# Reading a nanobody interface on an acyl-CoA thioesterase

The target is an acyl-CoA thioesterase from Motiliproteus, and the starting design is a 116-residue nanobody that sits across one of its helices. Every structure here is a computer model, and every verdict on binding comes from a prediction, with nothing measured.

Target sequence: MTFSIDHPIRWGDMDALGHLNNTLYFRLFEEARVQWLAEIGSDFTNSDQGPVIVHAACDFLYPVVYPATTRVSITVEEIGRSSFVLAHHLSTAQQPERTFAEGPCKVVWIDYRQNRSVPLPDSIRQKLERYRREQ

Starting nanobody: EVQLVESGGGLVQAGGSLRLFCAASGFISDDSHMAWLRQAPGKRREWVALIGSFGFPRYADSVKDRFTISRDNAKNTVSLQMNSLKPEDTAIYFCARFSISRPPLWGQGTQVTVSS

Backbone model:
């Protein structure tokens, strides 16, 4: 499966060159991740353990210009014992086939009190497999 | 340290309405996501509504069209308007903040009881 969300951008989101501010790409990716976690269920609701981001990157491939509605999609690329990698892909509703930005995010499952990695719960692993990118 | 305090819970008849409030004791950054979750007796905690940093709300299917989440940056609050309440909505409702690379921040919860 692929999770996606749309977000209309504002004129104030543009930089001096009339392009979507580079810092907003990371915020759009984060918005998608949090809403995706909510969509896949209650597992971020656990106060004892859960996800923490340890790495995120973004390749800026083509500028987004106002007016536009961004479309961020998420798939799961890799699933480890205690971690997984999300692939973010940004297009627009106006040009859904064009990639404007993309990048990975590595997530580690940790015990919040001990601040150390723990195995992914089986329920989380099963949900991650549903969003796995096909080879 | 930022603390989240919920209020507005109580007893209400089925079909009635309540408005929950969540006040933060400190600064909540623009890139934070705020959420309402609930936990009914004997059930797992479930999300109810989410409002992201761009201000777009998202709802669980069970409450869609009945509940409205909103964020007031001037008052540093998040609210949940709950209409057409059902006995199944009876739960402790929690406010939460989610941020990159941080554990979630939770409120203490407020009880909502819907009598039939």
């Amino acid at each position: 499966m692929t999770f996606s969300i749309d977000h209309p951008i504002r004129w104030g989101d543009m930089d001096a060159l009339g392009h979507l501010n580079n810092t907003l790409y990371f915020r759009l990716f984060e918005e998608a991740r949090v809403q995706w976690l909510a969509e896949i269920g209650s597992d971020f609701t656990n106060s004892d353990q859960g996800p923490v981001i340890v790495h995120a990157a973004c390749d800026f491939l083509y500028p987004v210009v106002y007016p536009a509605t961004t479309r961020v999609s998420i798939t799961v690329e890799e699933i480890g014992r205690s971690s997984f990698v999300l692939a973010h892909h940004l297009s627009t509703a106006q040009q859904p086939e064009r990639t404007f930005a993309e990048g990975p995010c590595k997530v580690v499952w940790i015990d919040y009190r001990q601040n150390r990695s723990v195995p992914l719960p089986d329920s989380i692993r099963q949900k991650l497999e549903r969003y796995r990118r096909e080879q | 340290e930022v603390q989240l305090v919920e209020s507005g819970g109580g007893l209400v008849q089925a079909g009635g309405s309540l408005r929950l409030f969540c006040a933060a004791s400190g600064f909540i950054s623009d890139d934070s996501h705020m959420a309402w979750l609930r936990q009914a007796p004997g059930k797992r905690r479930e999300w109810v509504a989410l409002i992201g940093s761009f201000g777009f709300p998202r709802y669980a299917d069970s409450v869609k069209d009945r509940f409205t989440i909103s964020r007031d940056n001037a008052k540093n609050t998040v609210s949940l308007q709950m209409n057409s309440l059902k006995p199944e909505d009876t739960a402790i409702y929690f406010c939460a903040r989610f941020s990159i690379s941080r554990p979630p921040l939770w409120g203490q919860g407020t009880q909502v009881t819907v009598s039939s």

Residues are numbered sequentially along each chain, without an antibody numbering scheme. In CDR1, the binder's H33 lies against target E30, E31 and V34. In CDR2, F54 rests on a patch around target H7, R27 and L28, while R58 forms a salt bridge with target E39. CDR3 sets F98 against target F44, I100 against E30 and I53, and P103 and P104 against Y112. The binder's framework residues L37, R45 and W106 meet the target loop around T45.

All mutations are in the binder. Each mutant is built on, and compared with, the best design so far, called the reference. At first this is the starting design.

## CDR1 and CDR2 along the target helix

The first mutant is G52P+F54L+P103K. In the reference, G52 grazes target E31, F54 packs against target H7, L24, R27, L28 and E31, and P103 rests on target Y112. With these mutations in place, the binder is predicted to match the reference, so they are not kept.

P52 only brushes target E31 and Q35, and K103 still lies on Y112. L54 loses H7 and L24 but makes a backbone hydrogen bond to E31, and the binder's S53 also bonds to that glutamate. New polar contacts may offset the lost packing, though the individual effects cannot be separated.

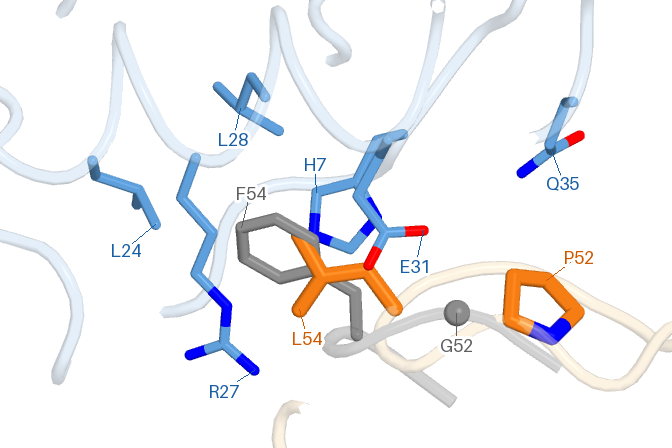
F54L and G52P near target H7, L24, R27, L28, E31 and Q35, with old side chains in gray, new ones in orange and target residues in blue. Only one of the repeated predictions is pictured each time, with dashes for its possible hydrogen bonds; some don't hold up in repeat predictions, and the text doesn't count them.

Next comes D30E+S53H+F54L. Besides replacing the F54 ring, it alters D30, which skims target R27, and S53, which skims target R27 and E31. Think of this combination as a predicted downgrade to binding.

The model cannot place this mutant with confidence, so there are no new contacts to read. Larger side chains at 30 and 53 might crowd the helix, but no single mutation can be blamed.

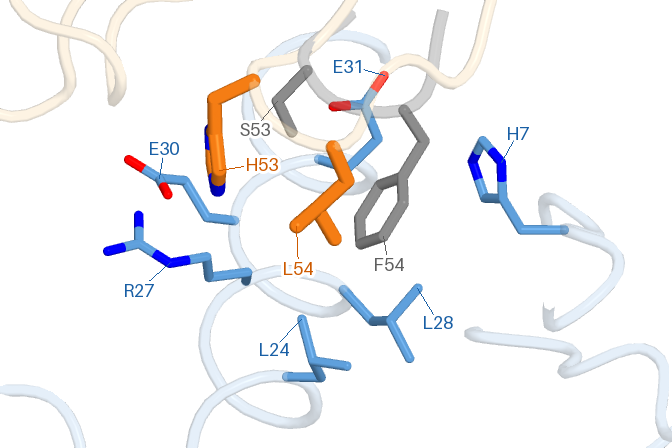
F54L and S53H beside target H7, L24, R27, L28, E30 and E31.

F54L alone tests the ring that spans target H7, L24, R27, L28 and E31. Its predicted binding against the reference: about equivalent. The reference stands.

Leucine keeps target H7, R27 and L28 but lets go of L24 and E31, and the binder's P104 slips off target Y112. In this setting, a smaller hydrophobic side chain seems to cover enough of the patch. It also makes D30E or S53H the likelier source of the previous loss.

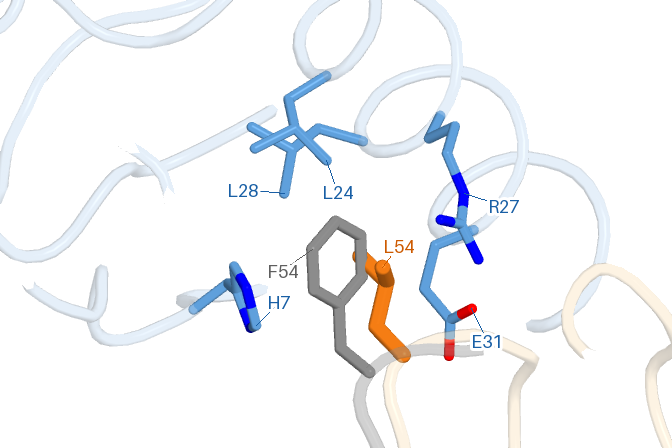
F54L with target H7, L24, R27, L28 and E31.

H33R replaces the histidine that packs against target E30, E31 and V34 and hydrogen-bonds to E31. In the prediction, this mutant seems to bind far less strongly than the reference.

No reliable pose emerges. Arginine beside glutamates looks attractive on paper, but complementary charge helps only if the side chain fits, and this one may be too long for a position so close to the helix.

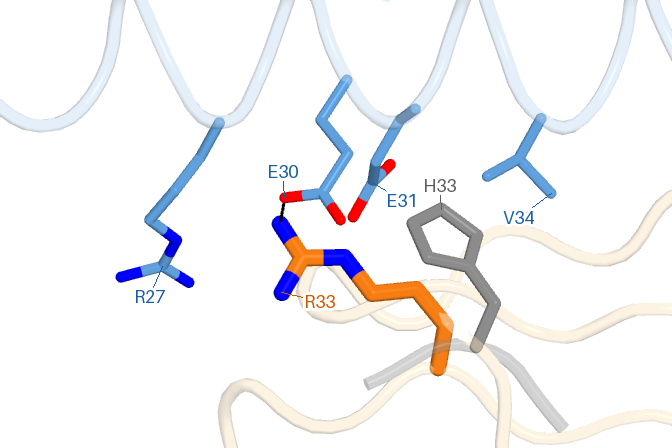
H33R with target R27, E30, E31 and V34.

G52S adds a small polar side chain where glycine hardly reaches target E31. The binder bearing it is expected to stick about as well as the reference, and it is not carried forward.

S52 hydrogen-bonds to target E31, while the binder's H33 loses both its bond and its packing there. Elsewhere, binder W47 picks up target S42 and I100 picks up target P51. The glutamate appears to have exchanged partners with little net benefit.

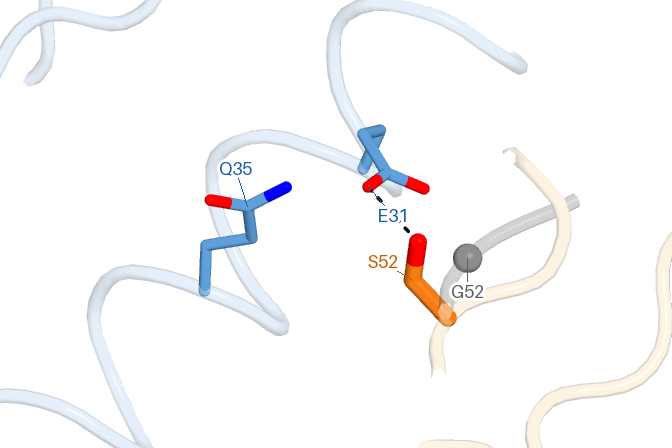
G52S near target E31 and Q35.

H33Y returns to the histidine lying on target E30, E31 and V34. Computationally, this binder compares unfavorably with the reference.

Its pose is too uncertain to interpret. Tyrosine and arginine differ in charge, but both are larger than histidine, which suggests that space at position 33 is limited.

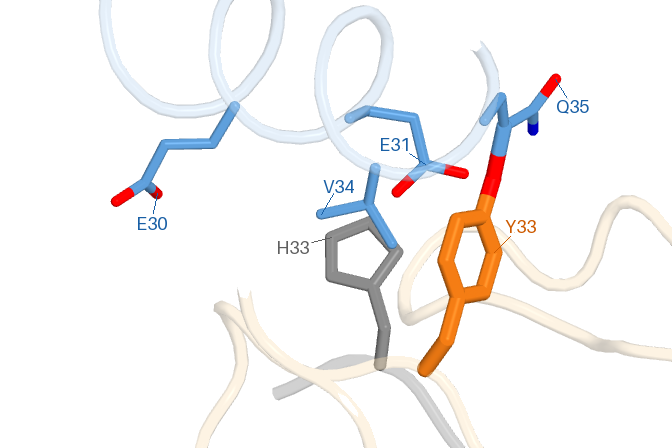
H33Y with target E30, E31, V34 and Q35.

## Positions 100 and 52 on either side of the helix

I100L swaps a CDR3 isoleucine, which touches target E30 and I53, for its isomer. With I100L in place, the binder is predicted to outbind the reference, and it becomes the new reference.

L100 packs against target R33 and L37 in the helix and P51 and I53 in the strand, and its backbone hydrogen-bonds to the backbone of I53. The binder's S53 also gains a backbone hydrogen bond with target R27. Leucine branches one carbon farther from the main chain than isoleucine, which probably lets it reach between helix and strand while the backbones pair.

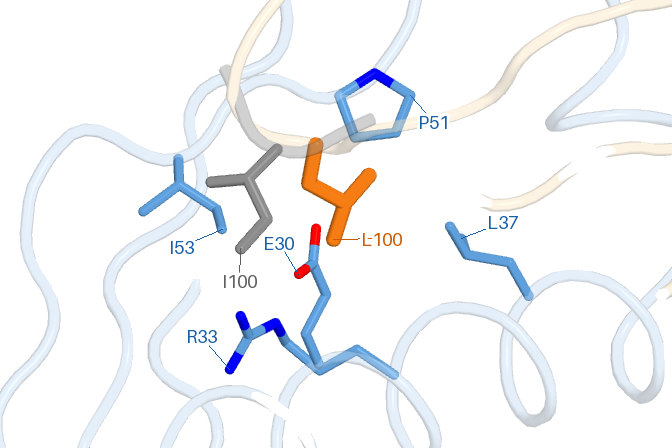
I100L among target E30, R33, L37, P51 and I53.

G52T revisits the glycine that makes only glancing contact with target E31. Think of it as an upgrade to predicted binding. The reference now carries I100L+G52T.

T52 hydrogen-bonds to target E31 and packs against E31 and V34. The binder's H33 shifts its hydrogen bond from E31 to E30, so each glutamate has a partner. Binder F98 and R58 gain target V34 and A38 respectively, as L50 and W47 give them up. Threonine's methyl group plausibly supplies packing that serine lacks, although serine was tested before I100L was present.

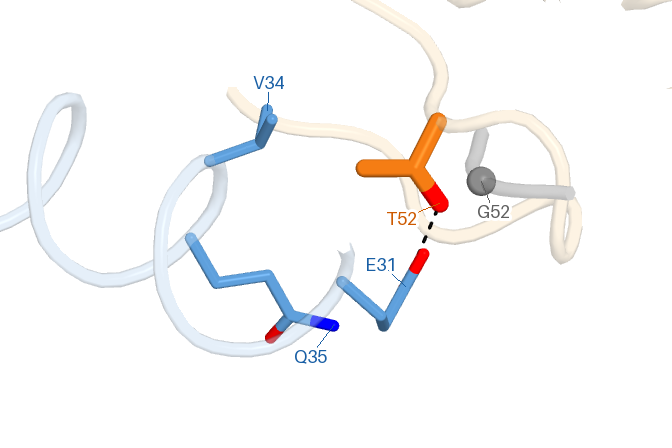
G52T with target E31, V34 and Q35.

## Position 54 and the patch around target H7

F54L is now tried on the updated reference, where the ring touches target H7, R27, L28 and E31. Predicted binding against this reference: weaker.

L54 holds only target R27 and E31. The binder's R58 loses target A38, although W106 gains target T45. Earlier, when this mutation was neutral, leucine retained H7 and L28. Its effect evidently depends on the rest of the binder, perhaps through the way CDR2 is seated.

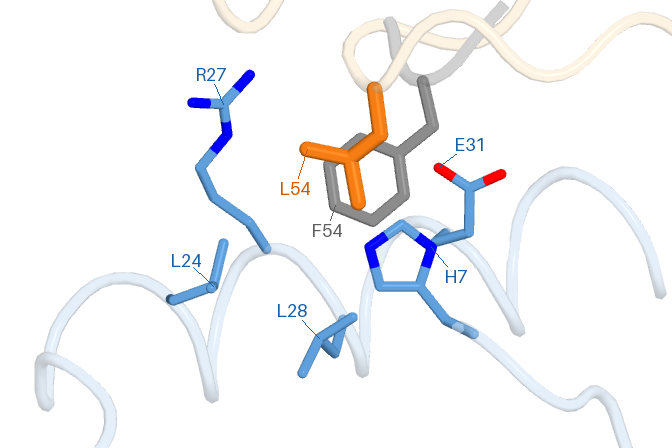
F54L beside target H7, L24, R27, L28 and E31.

F54T+F56Q+P103W makes both CDR2 phenylalanines polar and enlarges a CDR3 residue. Beforehand, F54 covers its patch, F56 lies on target Q35, and P103 lies on target Y112. It seems from the modelling that this mutant binds much less strongly than the reference.

T54 touches target H7 and hydrogen-bonds to E31 but leaves R27 and L28, and Q56 makes only faint contact. The binder's H33 also loses target E30. W103 spreads over target V52, I110 and Y112, yet the mutant as a whole suffers. Lost hydrophobic packing in CDR2 is one possible cause.

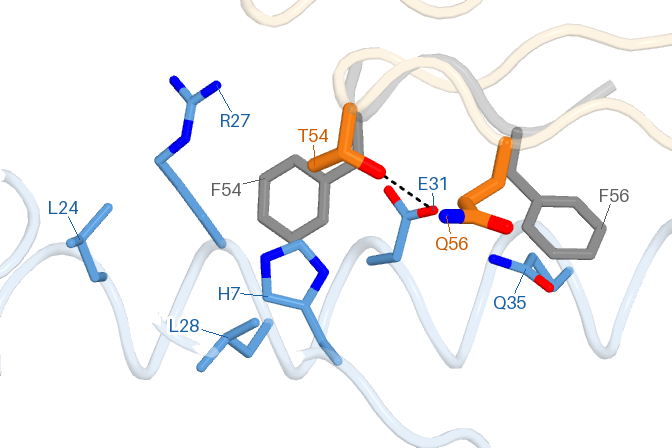
F54T and F56Q near target H7, L24, R27, L28, E31 and Q35.

F54G removes the side chain that covers target H7, R27, L28 and E31. The binder bearing it is predicted to stick far worse than the reference.

Only a backbone hydrogen bond to target E31 remains at this position, and small shifts elsewhere do not compensate. Because this mutation stands alone, it is the clearest sign that position 54 needs some bulk, although glycine may also loosen the loop.

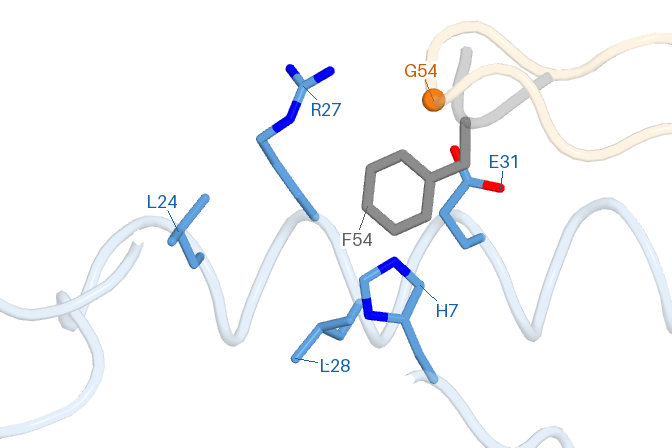
F54G with target H7, L24, R27, L28 and E31.

## Around the margins of the three loops

S101L enlarges a CDR3 serine that just brushes target V52. Computationally, it binds comparably to the reference and is set aside.

L101 packs against target I53, and the binder's W106 gains target N46. These added contacts bring no clear benefit, possibly because L100 already engages I53.

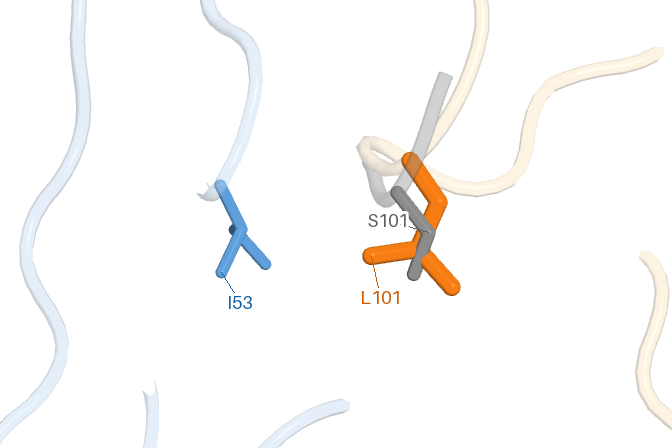
S101L next to target I53.

D31T removes the negative charge from a CDR1 residue resting on target R27. With D31T in place, the binder appears to match the reference in predicted binding, and the aspartate stays.

T31 packs against the same arginine, which suggests that this contact depends little on charge.

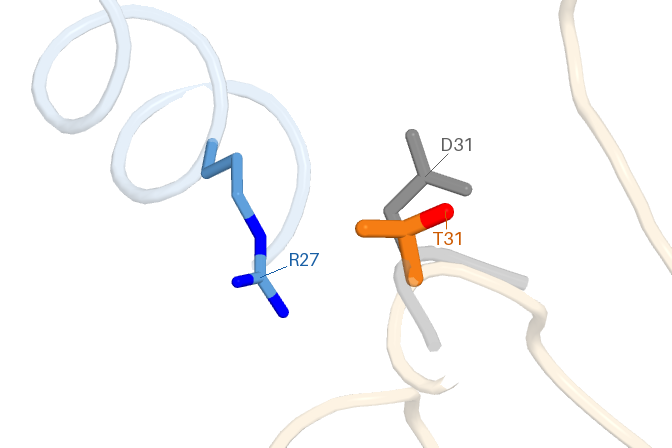
D31T next to target R27.

F54L+F56G+R102G trims the F54 ring on its patch, F56 on target Q35, and R102, which scarcely touches target V52. Think of this set as neutral for predicted binding. The reference is unchanged.

Here L54 keeps target H7, R27, L28 and E31, and both glycines make only slight contact. The binder's R58 takes up target Q35, while P104 moves from target Y112 to S47. The side chains at 56 and 102 seem dispensable in this combination, and removing them may help leucine settle.

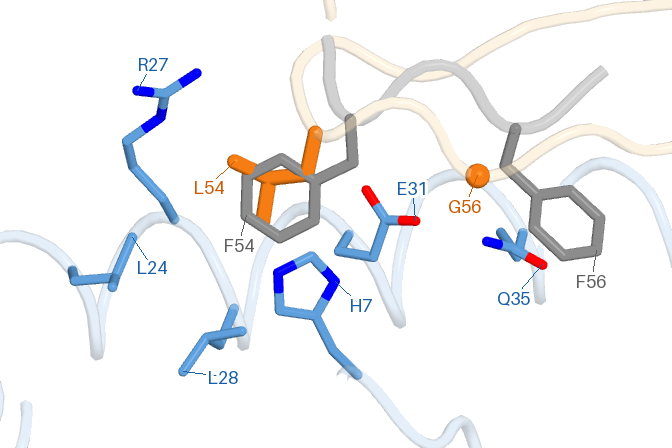
F54L and F56G near target H7, L24, R27, L28, E31 and Q35.

M34G+F54L+P103G touches all three loops. The binder's M34 has no steady target contact, F54 lies on target H7, R27, L28 and E31, and P103 lies on target Y112. Predicted binding against the reference: stronger. All three mutations are kept.

G34 stays out of contact, L54 packs against only target H7 and E31, and G103 grazes Y112. The gains lie elsewhere. L100 adds packing and a backbone hydrogen bond with target E30, and binder R45 bonds to target N46, while binder L37 leaves target T45. The glycines may let the loops resettle, since F54L alone lowers predicted binding on the same reference. However, neither is tested alone, and the local contacts do not explain the improvement.

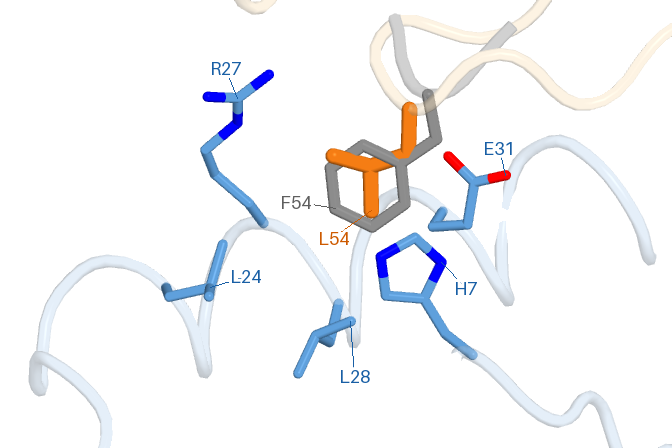
F54L among target H7, L24, R27, L28 and E31.

## What this target wants from a binder

The best design overall carries M34G+G52T+F54L+I100L+P103G. It has a confidently modelled interface and is predicted to bind far better than the starting design.

Final nanobody: EVQLVESGGGLVQAGGSLRLFCAASGFISDDSHGAWLRQAPGKRREWVALITSLGFPRYADSVKDRFTISRDNAKNTVSLQMNSLKPEDTAIYFCARFSLSRGPLWGQGTQVTVSS

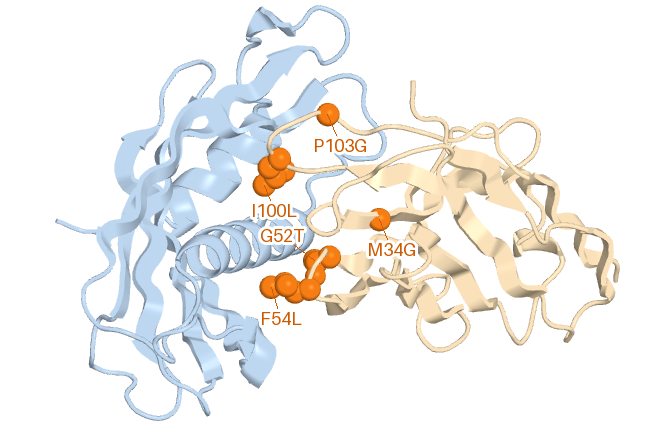
The whole final complex, with the target in pale blue, the binder in pale orange and side chains that differ from the start as orange spheres.

The predictions favor leucine at binder position 100, where it ends up among target E30, R33, V34, L37, F44 and I53 and pairs its backbone with I53. Along the helix, they favor compact hydrogen-bonding side chains: the binder's H33 for target E30 and T52 for target E31. Position 54 does best with a sizeable hydrophobic residue near target H7, either phenylalanine or, in the right context, leucine.

Supporting contacts come from binder R58 at target E39, F98 at target V34 and F44, and framework R45 and W106 at the target's T45–N46 loop, though none of these is tested by mutation. Positions 31 and 101 tolerate the changes tried without a gain.

The predictions argue against arginine or tyrosine at binder position 33 and against glycine at 54. They also disfavor the combinations that enlarge 30 and 53 or make 54 and 56 polar. An added contact is no guarantee of better predicted binding, and each mutation needs judging in the design that will carry it.